Client: A methionine sits on a helix amid a largely acidic site on my target, the Large polyvalent protein associated domain-containing protein from Tannerella.

The target sequence: MKDLDVERALRRYAEDLVSRYPWLTIRFEYSEKRSVYLVSYSPAQKINENESFIRESMAFEDRMNDIYDDDAPLFCDDEELFKLSPEAEVIRHRPGRIRPPKPKRVRPAEVAQPMEA

The starting antibody Fv: VH: EVQLLESGGGLVQPGGSLRLSCAASGFIFSKSAISWVRQAPGKGLEWVSSIFLDSDTTYYADSVKGRFTISRDNSKNTLYLQMNSLRAEDTAVYYCARSRHGSSLRRLSLRVWGQGTTVTVSS VL: QAVLTQPASLSASPGASASLTCTLRSGLSVSGYSVYWYQQKPGSPPQYLLRYYSDEVKQQGSGVPSRFSGSKDASANAGILLISGLQSEDEADYYCMIAHGYSLVFGGGTKLTVL

Here is the predicted structure of the unmutated complex.
Amino acid sequence: MKDLDVERALRRYAEDLVSRYPWLTIRFEYSEKRSVYLVSYSPAQKINENESFIRESMAFEDRMNDIYDDDAPLFCDDEELFKLSPEAEVIRHRPGRIRPPKPKRVRPAEVAQPMEA
Amino acid sequence: EVQLLESGGGLVQPGGSLRLSCAASGFIFSKSAISWVRQAPGKGLEWVSSIFLDSDTTYYADSVKGRFTISRDNSKNTLYLQMNSLRAEDTAVYYCARSRHGSSLRRLSLRVWGQGTTVTVSS
Amino acid sequence: QAVLTQPASLSASPGASASLTCTLRSGLSVSGYSVYWYQQKPGSPPQYLLRYYSDEVKQQGSGVPSRFSGSKDASANAGILLISGLQSEDEADYYCMIAHGYSLVFGGGTKLTVL
Repeated sequence: MKDLDVERALRRYAEDLVSRYPWLTIRFEYSEKRSVYLVSYSPAQKINENESFIRESMAFEDRMNDIYDDDAPLFCDDEELFKLSPEAEVIRHRPGRIRPPKPKRVRPAEVAQPMEA
Repeated sequence: EVQLLESGGGLVQPGGSLRLSCAASGFIFSKSAISWVRQAPGKGLEWVSSIFLDSDTTYYADSVKGRFTISRDNSKNTLYLQMNSLRAEDTAVYYCARSRHGSSLRRLSLRVWGQGTTVTVSS
Repeated sequence: QAVLTQPASLSASPGASASLTCTLRSGLSVSGYSVYWYQQKPGSPPQYLLRYYSDEVKQQGSGVPSRFSGSKDASANAGILLISGLQSEDEADYYCMIAHGYSLVFGGGTKLTVL
């Protein structure tokens, strides 16, 4: 069963990462067959050269495992361990644009994820 | 309780074949990467093969490539290792071992191990 | 050349500390790898102890006492398993492991004797 809390955490994580790592592309989708979110980072070559990214991504992945256990998302690079469908969401860097001030507050439950332990 | 139980070991002549099984319980088998690791008498641990969530995603040690085939049957929560063209150096205790979340190579910890099944290849 | 090298044996007294090393071969940098540690007692399967990537990214195995900890020595290109407050039950074989490419690679193991 799809978990909207997991999806929201993944989207916030992915958008934050691609804003800080301009070379990064993240694809993710919910797999009905496996009852889990699948996440693929790319390209593996850039990932392997970036210890800061490796450290951050492992920390988030560990936190998701601690919170969600068997329902935690599964991660790989360049779809090396599983394939995502063509319909999987693609998140990548968007060059900066001025955004209007936010008129409303984020609910506390949504802000709690993802946090480092 | 997470459990892995190997079976199918025995005595076989060189050039023979043997199929090992690993029965799993207490976790969602289809979400796990599972590996075979062997240990020759008096020797250290040697990785043999891994299978990931996609049954087509398999990897083998060079020493067994072309002779051994790892597979899984998610409907039976069972991992298999088909061993063909067996050699004396394949003599070992064979363990199956499970990664908690078998998707990322950076996180492929072998957290749960079975008891092992013994394969002896001798004339 | 072996990918991971561990000393064959190490001895230490009860109550002392043991520092077990796992050295990566030339051409690999320990900074890029998670180093996994396993304990094996005679007649038993290996048991997972812990994984160390960095102080921020590490994981203790379930039920593994906090006196077992991981670290890295970058100048030696090595992963380190530290066992403090040694007890007689810590006498065992210890293996390190890394994921290298799509392969899992074990060190040769260190036999720890508690005298």

Consultant: Every structure and outcome here is a computed prediction, with no measurement behind it. Numbering runs sequentially along each chain, and residues not marked heavy-chain or light-chain are the target's.

Client: The first round puts histidine in place of heavy-chain Arg107, isoleucine in place of light-chain Arg51 and lysine in place of light-chain Tyr53. The arginines pair with Glu61 and Asp62 respectively; the tyrosine covers Ile54, Arg55 and that methionine, Met58.

Consultant: This is predicted to bind far worse. Histidine hydrogen-bonds to Glu61, but both salt bridges and most of the helix packing disappear, probably a combined cost.

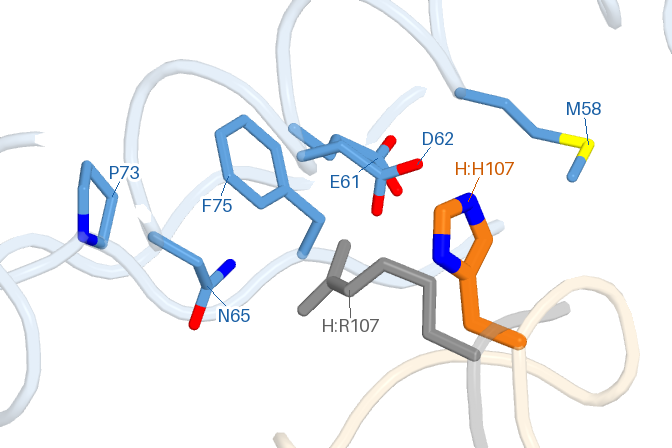
Histidine in place of heavy-chain Arg107 near Met58 and Glu61, with the old side chain gray, the new orange and the target blue. Each close-up shows one of several predicted models, with close polar atoms joined by dashes; the text counts only contacts that most of the models share.

Client: What about histidine in place of heavy-chain Lys31, which contacts Ser35, Asp70 and Asp71, and leucine in place of light-chain Gly32, which grazes Glu51?

Consultant: The pair is predicted to improve binding and becomes the parent, the design we build on. Histidine meets Val36 and hydrogen-bonds to the Arg34 and Asp70 backbones, while leucine rests against Glu49 and Glu51. Either could supply the gain.

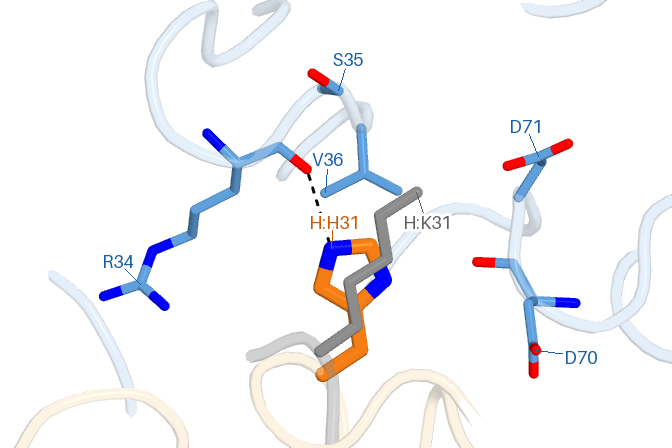
Histidine in place of heavy-chain Lys31, with Arg34, Val36 and Asp70.

Client: Next come tryptophan in place of light-chain Ser54, asparagine in place of light-chain Glu56 and isoleucine in place of light-chain Val57. Serine and glutamate brush Arg55; valine contacts Arg55, Met58 and Ala59.

Consultant: That is expected to be a much weaker binder. Tryptophan lies against Arg55, asparagine loses touch and isoleucine keeps valine's partners, so the contacts leave the drop unexplained.

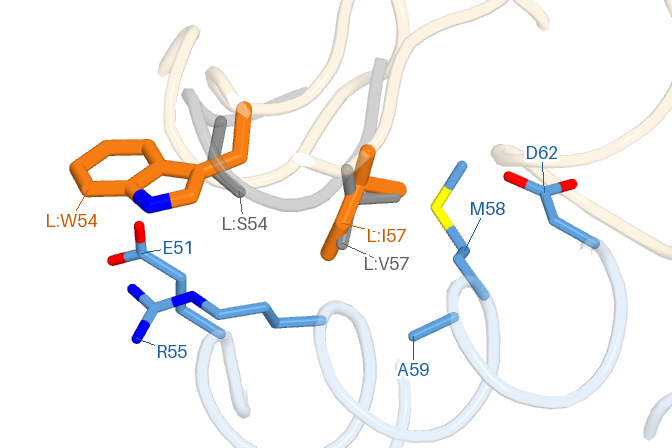
Isoleucine in place of light-chain Val57 and tryptophan in place of light-chain Ser54, beside Arg55 and Met58.

Client: And glycine in place of heavy-chain Ser103, aspartate in place of light-chain Leu32 and lysine in place of light-chain Ser34? The first serine skims Phe75 and Leu81, the second Met58; leucine touches Glu49 and Glu51.

Consultant: These swaps are predicted to impair binding greatly. Lysine reaches Met58, but the antibody shifts, and aspartate sits near Glu51, where like charges probably repel.

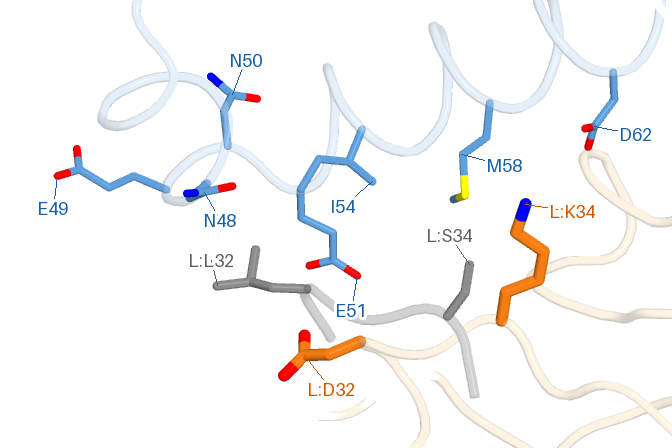
Aspartate in place of light-chain Leu32 and lysine in place of light-chain Ser34, with Glu51 and Met58.

Client: Suppose we put serine in place of light-chain Leu32, tyrosine in place of light-chain Arg51, which contacts Met58 and Asp62, and alanine in place of light-chain Ser54, near Arg55.

Consultant: The design is predicted to bind worse. Serine loses leucine's packing, and tyrosine offers Asp62 a hydrogen bond instead of a salt bridge. Both losses plausibly matter.

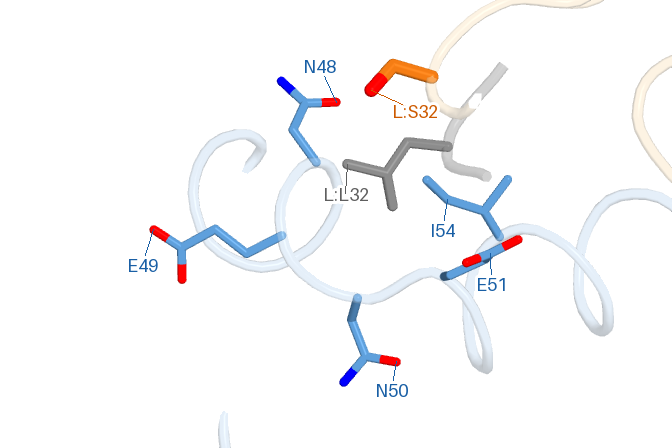
Serine in place of light-chain Leu32, near Glu49 and Glu51.

Client: How about lysine in place of heavy-chain Ile28, which touches Asp70, with valine in place of the helix-covering light-chain Tyr53 and glutamine in place of light-chain Glu56, near Arg55?

Consultant: Predicted binding is about the same, so the parent stays. Valine reaches only Arg55, but lysine adds a salt bridge to Asp71, perhaps compensating.

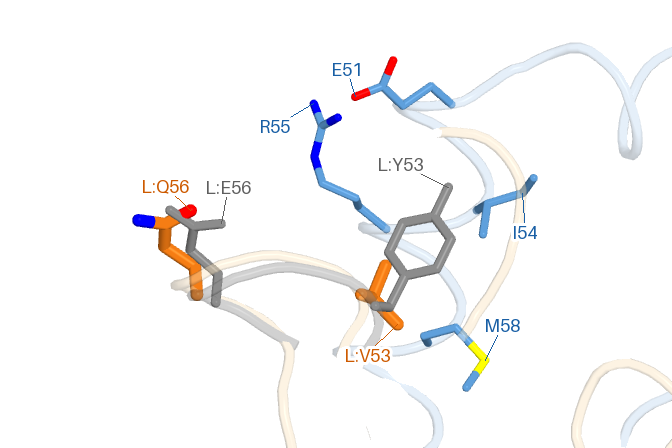
Valine in place of light-chain Tyr53 and glutamine in place of light-chain Glu56, by Arg55 and Met58.

Client: Consider tyrosine in place of heavy-chain Phe52, which meets Leu81, and tryptophan in place of light-chain Val57, on Arg55, Met58 and Ala59.

Consultant: A far weaker binder is expected. Tyrosine keeps Leu81, while tryptophan trades Arg55 for Asp62 and light-chain Arg51 leaves Met58. The bulky ring may crowd its neighbours.

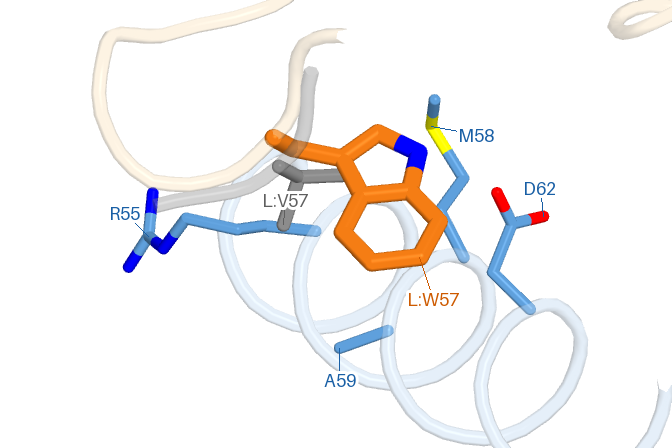
Tryptophan in place of light-chain Val57, with Met58, Ala59 and Asp62.

Client: This round has asparagine in place of heavy-chain Asp54, aspartate in place of heavy-chain Ser104 and leucine in place of heavy-chain Arg106. The originals contact Arg34, Cys76 and Asp77 respectively.

Consultant: It is predicted to impair binding. Asparagine gains a backbone hydrogen bond with Leu81, but two salt bridges go, and the new aspartate is probably repelled by nearby Glu61 and Asp77.

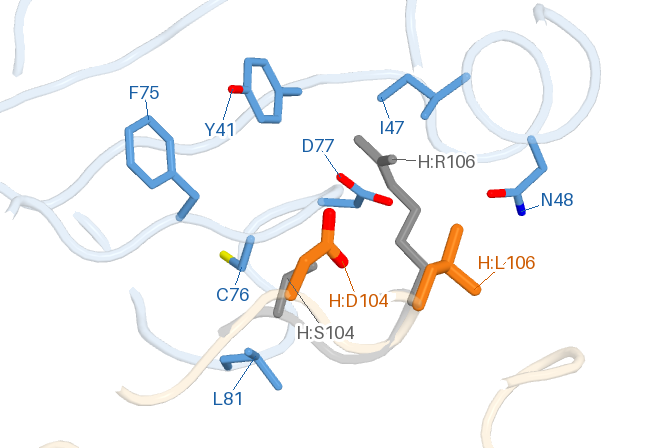
Leucine in place of heavy-chain Arg106 and aspartate in place of heavy-chain Ser104, around Asn48, Cys76 and Asp77.

Client: What of leucine in place of heavy-chain Phe52, on Leu81, plus threonine in place of light-chain Leu32 and alanine in place of light-chain Tyr53, both against the helical face?

Consultant: That is predicted to bind worse. The antibody repositions; leucine retains Leu81 and threonine Glu51, but alanine holds nothing. Smaller side chains likely cover too little surface.

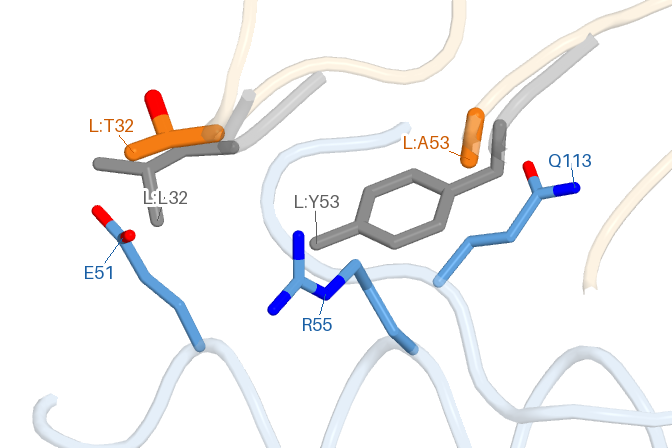
Alanine in place of light-chain Tyr53 and threonine in place of light-chain Leu32 near Glu51 and Arg55, with the old binder overlaid on the new pose.

Client: And tyrosine in place of heavy-chain His31, which contacts Arg34, Val36 and Asp70, with methionine in place of light-chain Tyr53, spanning Glu51, Ile54, Arg55 and Met58?

Consultant: Little change is predicted, and the parent stands. Tyrosine keeps just the Arg34 backbone bond. Methionine retains every partner except Glu51, suggesting a flexible hydrophobic side chain can serve.

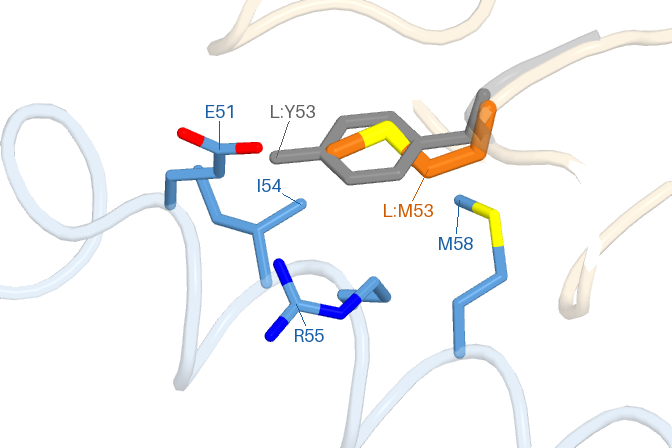
Methionine in place of light-chain Tyr53, with Ile54, Arg55 and Met58.

Client: Now histidine in place of heavy-chain Phe27, which grazes Asp70, and isoleucine in place of heavy-chain Arg106, paired with Asp77?

Consultant: Predicted binding holds roughly level, and neither swap is kept. Neither new residue makes lasting contact, so that salt bridge seems dispensable.

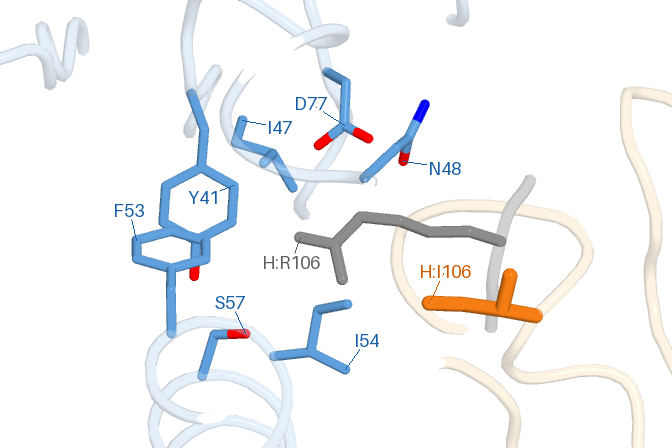
Isoleucine in place of heavy-chain Arg106, near Ile47 and Asp77.

Client: Take tyrosine in place of heavy-chain Gly102, proline in place of heavy-chain Ser104 and phenylalanine in place of light-chain Tyr53. Glycine skims the Leu74 region, serine touches Cys76, and the outgoing tyrosine hydrogen-bonds to Glu51's backbone.

Consultant: This is expected to be a stronger binder and becomes the parent. The new tyrosine settles against Leu74 and Leu81, proline gives up Cys76, and phenylalanine preserves the helix packing without the hydrogen bond. Heavy-chain Arg106 also reaches Ile54 and Met58. Extra hydrophobic burial may explain the gain, though no swap is isolated.

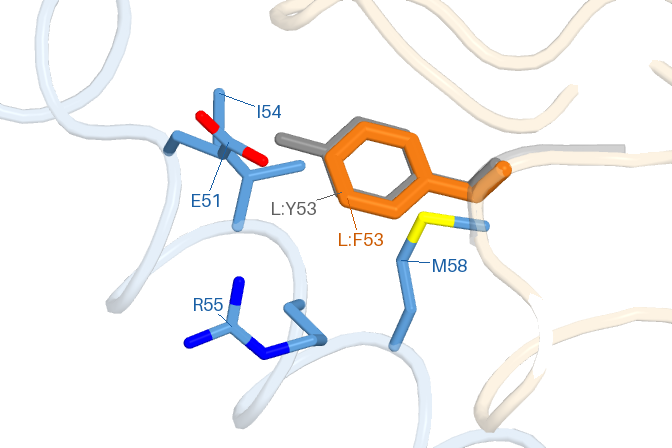
Phenylalanine in place of light-chain Tyr53, with Glu51, Ile54, Arg55 and Met58.

Client: What about leucine in place of heavy-chain Asp54, now paired with Lys33 and Arg34, and phenylalanine in place of heavy-chain Tyr102, on Leu74 and Leu81?

Consultant: Binding is predicted to stay much the same. Phenylalanine keeps only Leu74, while leucine contacts Arg34, Leu74 and Phe82, possibly offsetting the lost salt bridges. The parent remains.

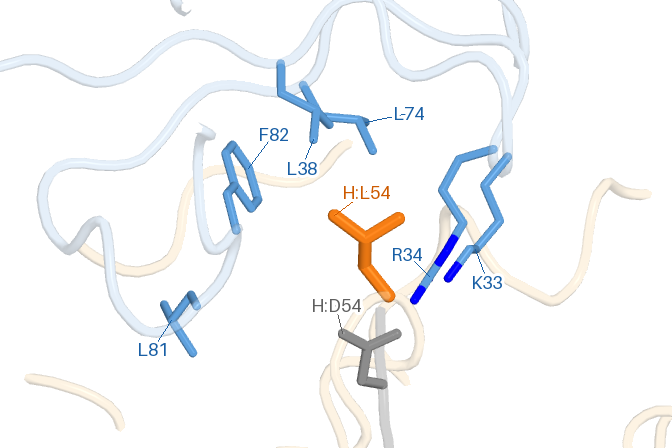
Leucine in place of heavy-chain Asp54, among Lys33, Arg34, Leu74 and Phe82.

Client: And isoleucine in place of light-chain Ser34, which brushes Met58, with tryptophan in place of light-chain Arg51, Asp62's partner?

Consultant: Those are predicted to impair binding. Both lie against Met58, but tryptophan cannot balance Asp62's charge, and heavy-chain Arg107 loses its own bridge there. Poorer charge pairing is plausible, although heavy-chain Arg111 steps in.

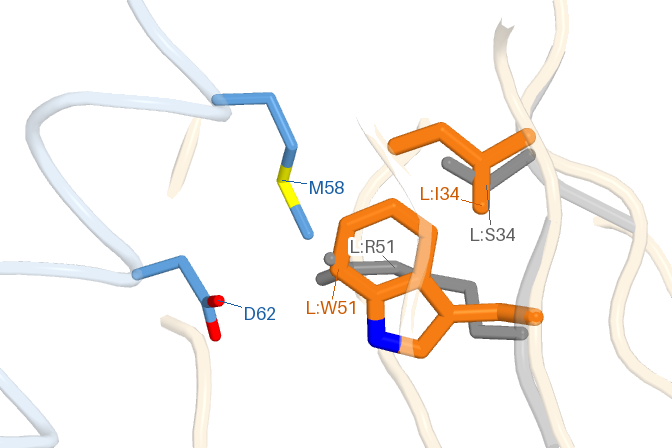
Tryptophan in place of light-chain Arg51 and isoleucine in place of light-chain Ser34, with Met58 and Asp62.

Client: Which design comes out best?

Consultant: The one carrying heavy-chain His31, heavy-chain Tyr102, heavy-chain Pro104, light-chain Leu32 and light-chain Phe53, which is predicted to bind far better than the start.

Its sequence: VH: EVQLLESGGGLVQPGGSLRLSCAASGFIFSHSAISWVRQAPGKGLEWVSSIFLDSDTTYYADSVKGRFTISRDNSKNTLYLQMNSLRAEDTAVYYCARSRHYSPLRRLSLRVWGQGTTVTVSS VL: QAVLTQPASLSASPGASASLTCTLRSGLSVSLYSVYWYQQKPGSPPQYLLRYFSDEVKQQGSGVPSRFSGSKDASANAGILLISGLQSEDEADYYCMIAHGYSLVFGGGTKLTVL

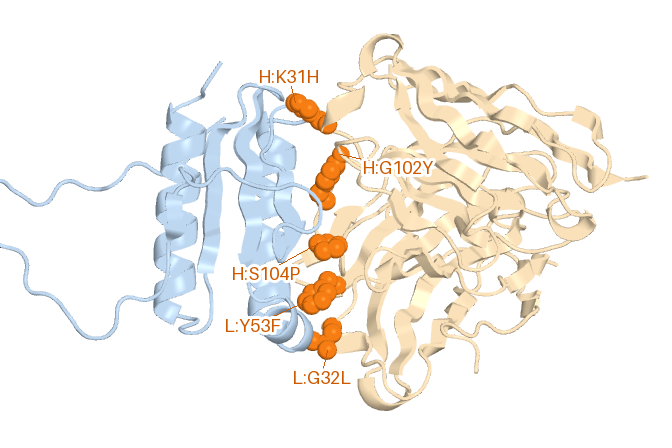
The final complex, with the target pale blue, the binder pale orange and the changed side chains as orange spheres.

Client: So what does this target want?

Consultant: The predictions favor hydrophobic cover of two patches. Light-chain Phe53 and the compact light-chain Val57 cover the Met58 helix, with light-chain Leu32 alongside; heavy-chain Phe52, heavy-chain Leu53 and heavy-chain Tyr102 cover the Leu74 and Leu81 patch. They also favor arginines facing acids, notably light-chain Arg51 and heavy-chain Arg107 at Asp62. Heavy-chain Arg98 and heavy-chain Arg100, never varied, pair with Asp70, while heavy-chain His31 hydrogen-bonds to the target's backbone.

Because the swaps come in groups, individual lessons are tentative. Still, the predictions argue against placing aspartate beside the target's acids, removing the charge of light-chain Arg51, shrinking light-chain Leu32 or enlarging light-chain Val57.